The target is a beta-lactamase from Pseudomonadota.
Target sequence: MLKTLLISTFTITLSFSVWANDAFFQGAEALDKGDVKSAISLFEKAYSEGHSIAPYTIGVLYEKGEGVKQDFYQAKIWYTKAADKGHEGAKSRLPFVEAQITALEEGN
Starting nanobody, numbered sequentially along the chain: EVQLQASGGGFVQPGGSLRLSCAASGAIFDVLLMGWFRQAPGKEREFVSAISADEGDTHYYADSVKGRFTISRDNSKNTVYLQMNSLRAEDTATYYCAWFVKDENGRYRLYWGQGTQVTVSS
Nothing here was measured at the bench: the structures and the binding outcomes alike are computational predictions.

Q: The parent sequence is, for now, the starting nanobody. I'm tempted to drop L32M, a CDR1 substitution, from the panel. Would that mean missing a better binder?

A: No, it is predicted to bind about the same, so the parent sequence stays as it is. The binder's L32 lies against I53 and Y56 of the target, and M32 is modelled against the same two residues. Probably one nonpolar side chain is simply standing in for another of similar size.

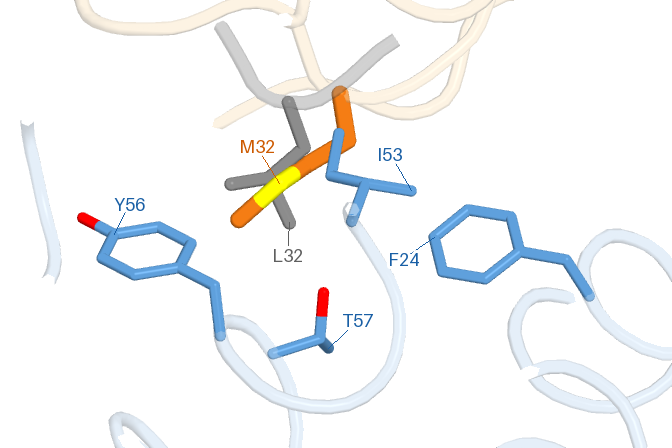
Close-up of L32M, with the old side chain gray, the new one orange, and target residues F24, I53, Y56 and T57 blue. Only one of the repeated predictions is pictured each time, with dashes for its possible hydrogen bonds; the text follows the consensus of the predictions, so the two can differ.

Q: Now to CDR3. Would L110E make the binder better?

A: Probably not; it looks much worse in the predictions, and L110 stays. In the parent sequence, L110 rests against E29 and D32 of the target. The model can't place E110 reliably, so its contacts are unknown. Charge is the likely trouble: glutamate is negative, and so are both of those target residues.

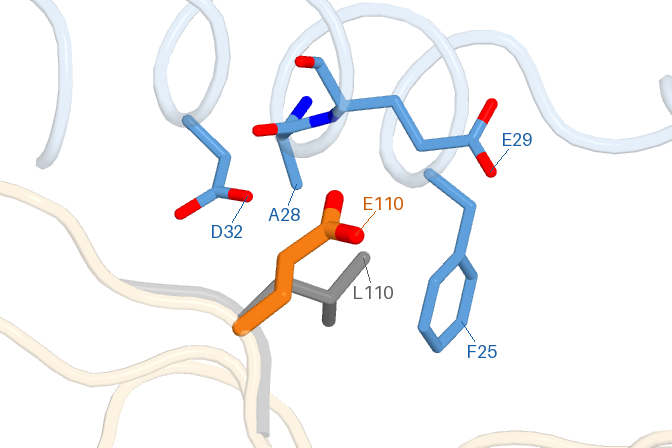
Close-up of L110E, laid onto the earlier design's pose, with target residues F25, A28, E29 and D32.

Q: I am working through a panel of designs and would really appreciate your view: does L32P + Y108N, one substitution in CDR1 and one in CDR3, make the binder stick better to the target?

A: No, it is predicted to make binding much worse, and neither change is kept. L32 touches I53 and Y56 of the target, while Y108 touches V60. Neither replacement is placed with any certainty. Asparagine's polar side chain may suit nonpolar V60 poorly, but the two substitutions arrive together, so the blame can't be divided.

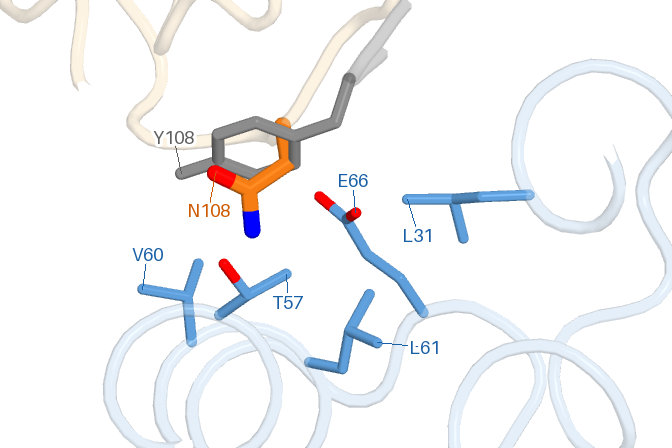
Close-up of Y108N, with target residues L31, T57, V60, L61 and E66.

Q: My supervisor asked me to check this, so I would be grateful for your help: is the S52M + R109H version, changed in CDR2 and CDR3, a better binder than the parent sequence?

A: No, it's predicted to be a poorer binder, and the parent sequence carries on unchanged. Binder S52 has no steady contact with the target, but R109 forms a salt bridge with the target's D32. The model is unsure where either new side chain goes. Histidine is mostly uncharged at neutral pH, so that charge pairing may be weakened. What M52 contributes can't be separated out.

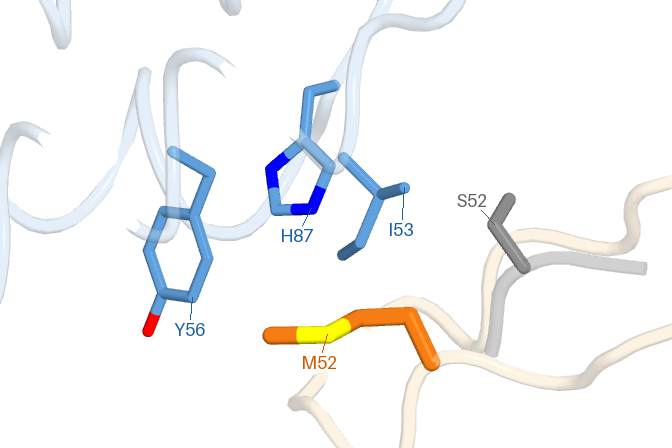
Close-up of S52M in the binder, with target residues I53, Y56 and H87.

Q: I'm tempted to drop L32V + Y108R from the panel. Would that mean missing a better binder?

A: No, drop it; binding is predicted to decline sharply, and both parent residues stay. L32 starts against I53 and Y56 of the target, and Y108 against V60. The new positions of V32 and R108 are unresolved. A positive charge facing nonpolar V60 is a plausible problem, though this pair doesn't show which substitution does the harm.

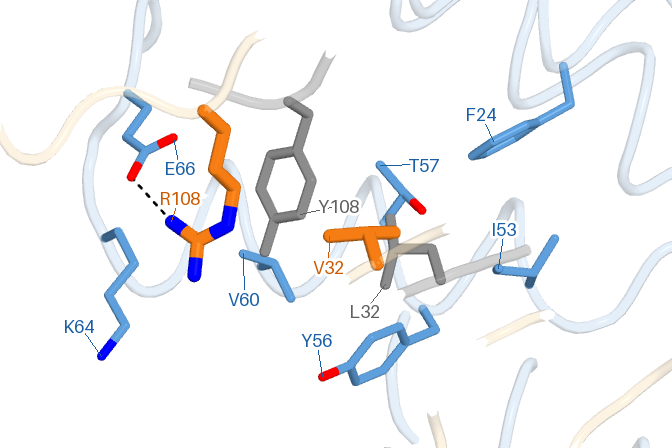
Close-up of L32V and Y108R, with target residues F24, I53, Y56, T57, V60, K64 and E66.

Q: Would L32D, by itself in CDR1, make the binder better?

A: Probably not; it looks worse in the predictions, and L32 remains. This time the substitution stands alone, so the result belongs to position 32. Leucine touches I53 and Y56 of the target, whereas D32 of the binder has no dependable modelled position. A charged side chain is probably a poor replacement for a nonpolar one here.

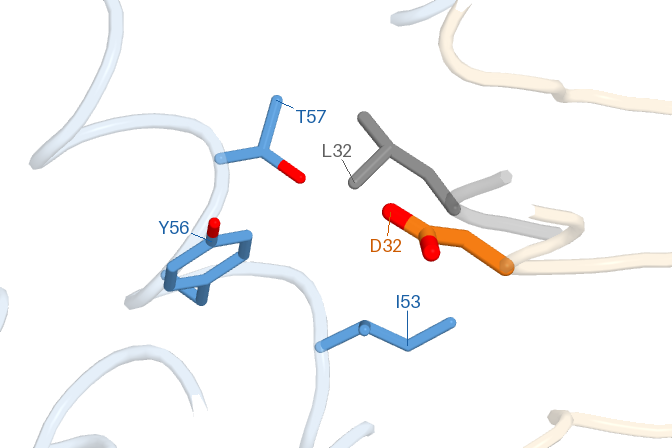
Close-up of L32D in the binder, with target residues I53, Y56 and T57.

Q: I would really appreciate your view on another CDR3 design: does L110N make the binder stick better to the target?

A: No, it is predicted to make binding worse, so L110 stays again. The leucine lies against E29 and D32 of the target, and the model doesn't settle on a place for N110. Asparagine carries no charge, so repulsion can't be the explanation here. More likely, the position misses leucine's nonpolar surface.

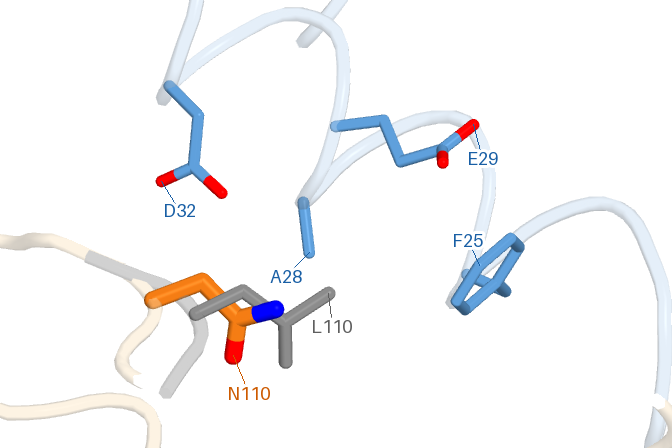
Close-up of L110N, with target residues F25, A28, E29 and D32.

Q: Here is another to check, and I would be grateful for your help: is the D30N + R109E version, changed in CDR1 and CDR3, a better binder than the parent sequence?

A: No, it's expected to be a poorer binder, and neither substitution is carried forward. In the parent sequence, D30 hydrogen-bonds to Y56 of the target and R109 forms a salt bridge with the target's D32. Neither new side chain has a trustworthy placement. R109E swaps a positive charge for a negative one near an acidic residue, which may well hurt, but D30N could share the cost.

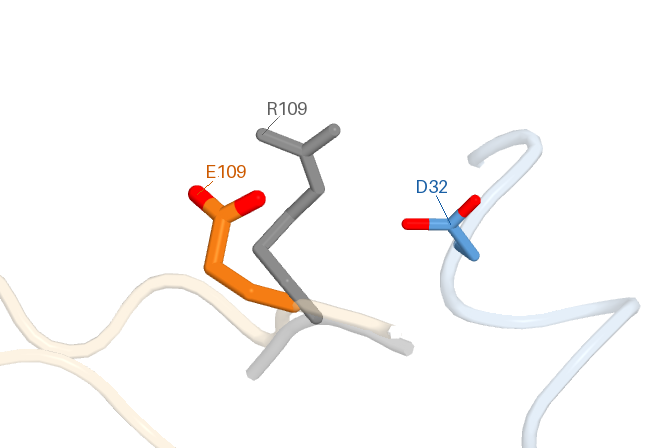
Close-up of R109E, laid onto the earlier design's pose, with target residue D32.

Q: I'm tempted to drop F100P + K102R, two CDR3 substitutions, from the panel. Would that mean missing a better binder?

A: No, drop it; binding is predicted to fall far below that of the parent sequence, which stays. F100 touches four target residues, F24, A28, L31 and F43, while K102 has no steady contact. Neither replacement is confidently modelled. Proline has no aromatic ring to offer that nonpolar group, a likely loss, though K102R comes along with it.

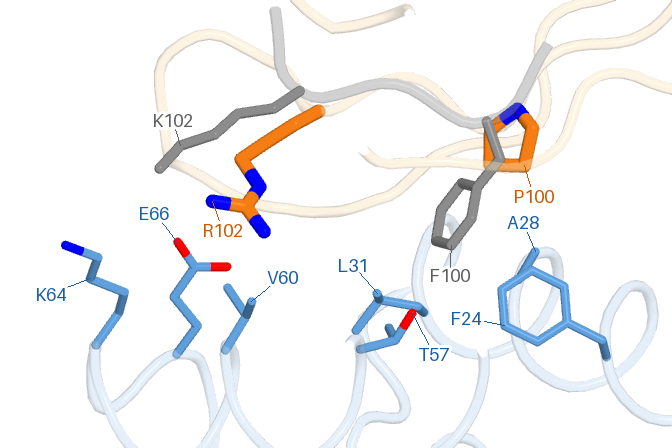
Close-up of F100P and K102R, laid onto the earlier design's pose, with target residues F24, A28, L31, T57, V60, K64 and E66.

Q: Would A50S + F100R, in CDR2 and CDR3, make the binder better?

A: Probably not; it looks much worse in the predictions, and the parent sequence holds. A50 makes only a slight contact with the target's F25, while F100 has its four nonpolar neighbors, F24, A28, L31 and F43. The model leaves both new side chains uncertain. Arginine's charge probably fits poorly among those neighbors, but A50S isn't tested separately.

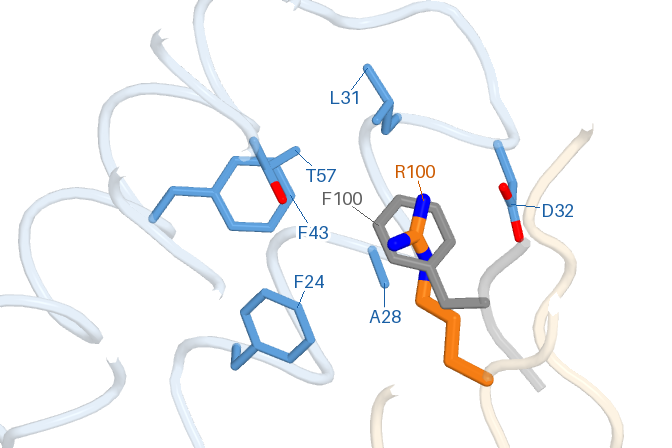
Close-up of F100R, with target residues F24, A28, L31, D32, F43 and T57.

Q: Your view again, please: does G56A + L110I, in CDR2 and CDR3, make the binder stick better to the target?

A: No, it is predicted to make binding worse, and both parent residues stay. G56 has no steady target contact, and L110 lies against E29 and D32 of the target. Neither A56 nor I110 is placed reliably. Isoleucine is as nonpolar as leucine but differently shaped, which may matter. The contacts don't settle it, and the two substitutions can't be told apart.

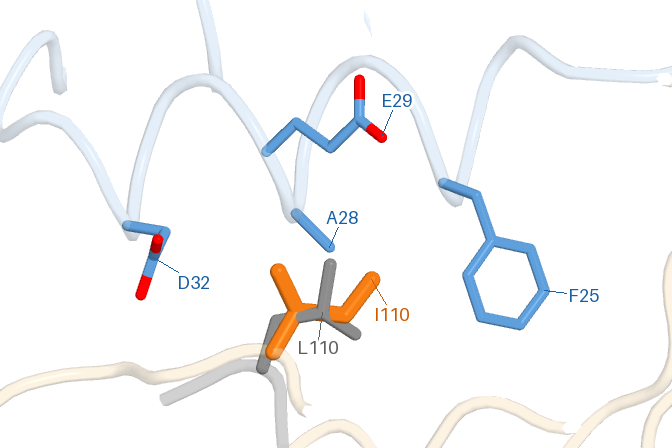
Close-up of L110I, with target residues F25, A28, E29 and D32.

Q: Help me check one more CDR3 design: is the Y108F version a better binder than the parent sequence?

A: Yes, it's predicted to be the better binder, by a large margin, and F108 joins the parent sequence. Y108 touches only V60 of the target; F108 is modelled against L31, T57, V60 and L61. F100 also gains T57, while R109 loses its salt bridge with the target's D32. Phenylalanine lacks tyrosine's hydroxyl, which probably suits this mostly nonpolar patch.

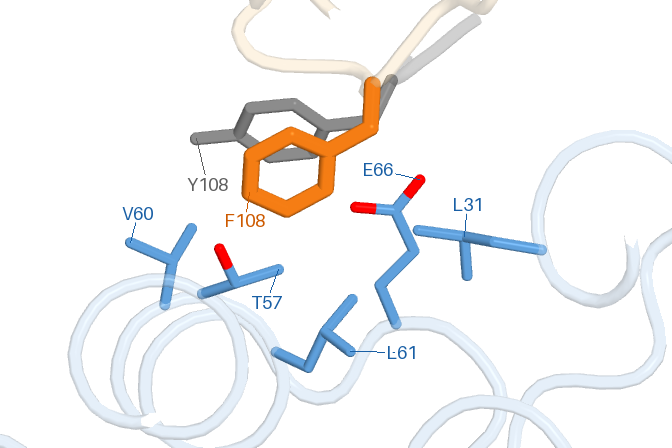
Close-up of Y108F, with target residues L31, T57, V60, L61 and E66.

Q: I'm tempted to drop L33Y + S52T, in CDR1 and CDR2, from the panel. Would that mean missing a better binder?

A: Yes, keep it; it is predicted to bind better, and both substitutions enter the parent sequence. Y33 keeps L33's contacts with F24 and F25 of the target and adds a hydrogen bond to D22. T52 now touches I53, and framework W112 gains F25. In exchange, F100 loses T57 and L110 loses A28. Tyrosine offers both a ring and a polar group, a likely advantage, but T52 may share the credit.

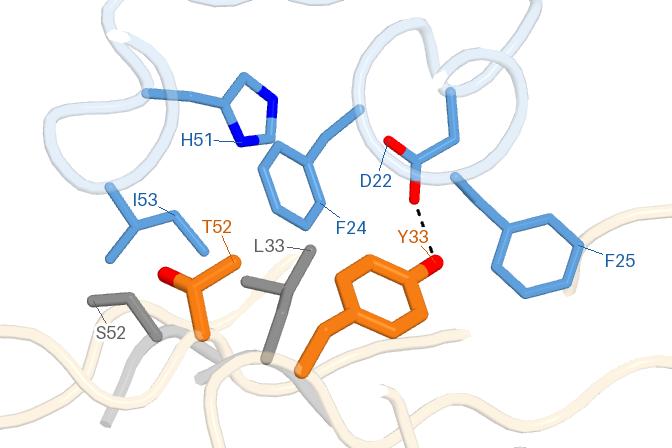
Close-up of L33Y and S52T in the binder, with target residues D22, F24, F25, H51 and I53.

Q: Would G56L, alone in CDR2, make the binder better?

A: Probably not; it looks worse in the predictions, so G56 stays. Yet L56 gains contact with G86 of the target, E55 hydrogen-bonds to the backbone of E88, and F100 regains T57. Against that, Y33 and A98 both lose F25. Those losses may outweigh the gains, but the contacts alone don't prove it.

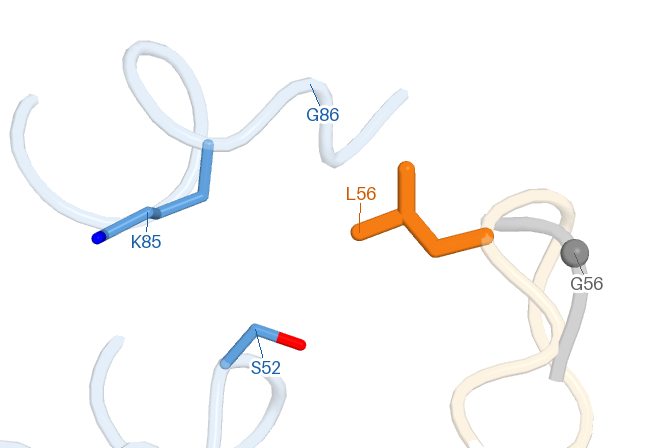
Close-up of G56L, with target residues S52, K85 and G86.

Q: I'd value your view on a CDR3 pair: does K102N + F108L make the binder stick better to the target?

A: Yes, it is predicted to improve binding, and both substitutions are carried forward. N102 keeps K102's hydrogen bond to Y56 of the target and also rests against it. L108 keeps all four of F108's neighbors, L31, T57, V60 and L61. Elsewhere, Y33 hydrogen-bonds to N21 and T52 to H51, while F47 loses D22 and Y60 loses H51. Position 108 probably accepts leucine because it is still nonpolar; the gain can't be assigned to either substitution.

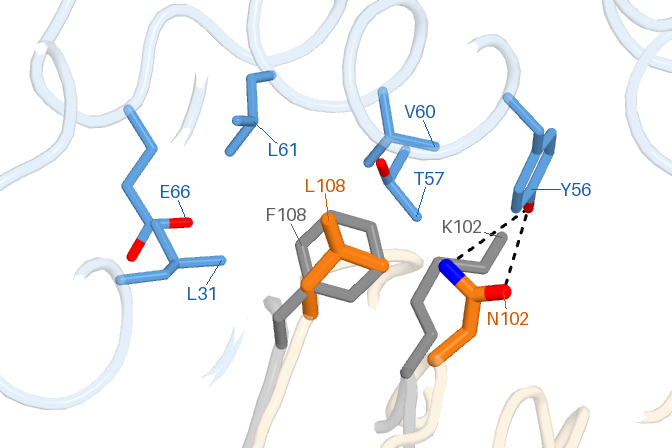
Close-up of K102N and F108L, with target residues L31, Y56, T57, V60, L61 and E66.

Q: One more for my supervisor: is the Y33L + E55S version, changed in CDR1 and CDR2, a better binder than the parent sequence?

A: No, it's predicted to be a much poorer binder, and Y33 and E55 stay. L33 still touches F24 and F25 of the target but loses tyrosine's hydrogen bond to N21. S55 gives up G86 for a slight contact with E88. T52 loses its hydrogen bond to H51, N102 its packing against Y56, and N105 its backbone hydrogen bond to K64. Leucine has no polar group to replace tyrosine's, a probable part of the cost, but E55S is involved too.

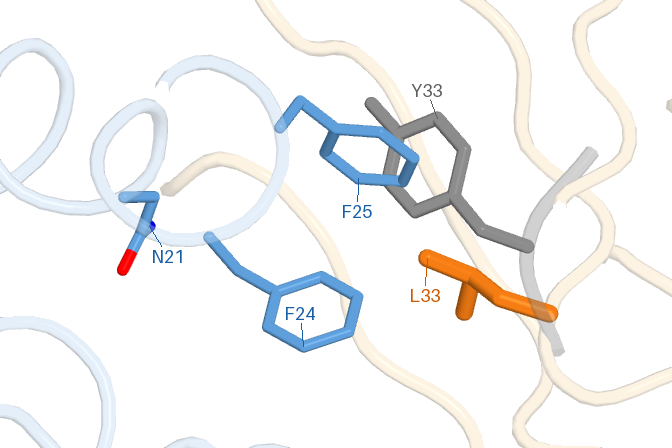
Close-up of Y33L in the binder, with target residues N21, F24 and F25.

The best design is therefore the parent sequence as it now stands, with L33Y, S52T, K102N and Y108L relative to the start. It is predicted to bind far better than the starting nanobody.
Final sequence: EVQLQASGGGFVQPGGSLRLSCAASGAIFDVLYMGWFRQAPGKEREFVSAITADEGDTHYYADSVKGRFTISRDNSKNTVYLQMNSLRAEDTATYYCAWFVNDENGRLRLYWGQGTQVTVSS

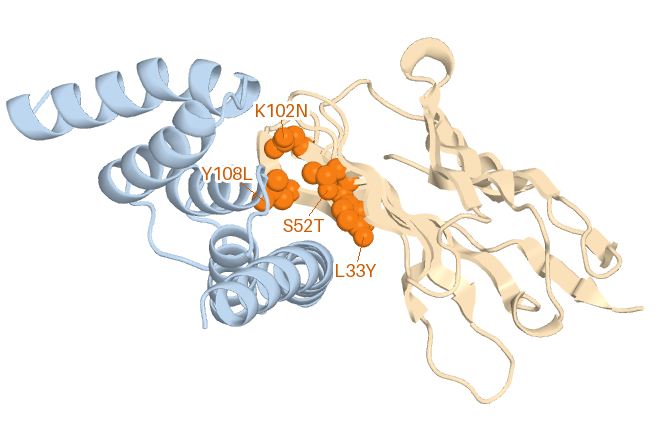
The whole final complex, with the target pale blue, the binder pale orange, and the side chains that differ from the start shown as orange spheres.

So what does this target want from a binder? The predictions favor a nonpolar center in CDR3. Position 100 looks best with phenylalanine, set among F24, A28, L31 and F43 of the target; proline and arginine both came in much poorer pairs. Position 108 wants a nonpolar side chain against L31, T57, V60 and L61. Phenylalanine alone beats tyrosine there, and leucine works alongside K102N. Position 110 favors leucine: glutamate and asparagine each fail alone, and isoleucine fails alongside G56A.

Around that center, position 32 takes leucine or methionine but not aspartate. Tyrosine at 33 pairs ring contacts with a hydrogen bond to N21, threonine at 52 reaches H51 and I53, and asparagine at 102 bonds to Y56. These three were only tested in pairs, so their separate worth is unsettled.

What should be avoided? Negative charge at 32 or 110, and leucine at 56, where glycine is the safer choice. R109 is best kept, but cautiously: its replacements did poorly only in pairs, and its salt bridge with D32 is absent from the final model. There, R45 pairs with E29 and R107 with E66, which makes both arginines sensible to keep, though neither was tested.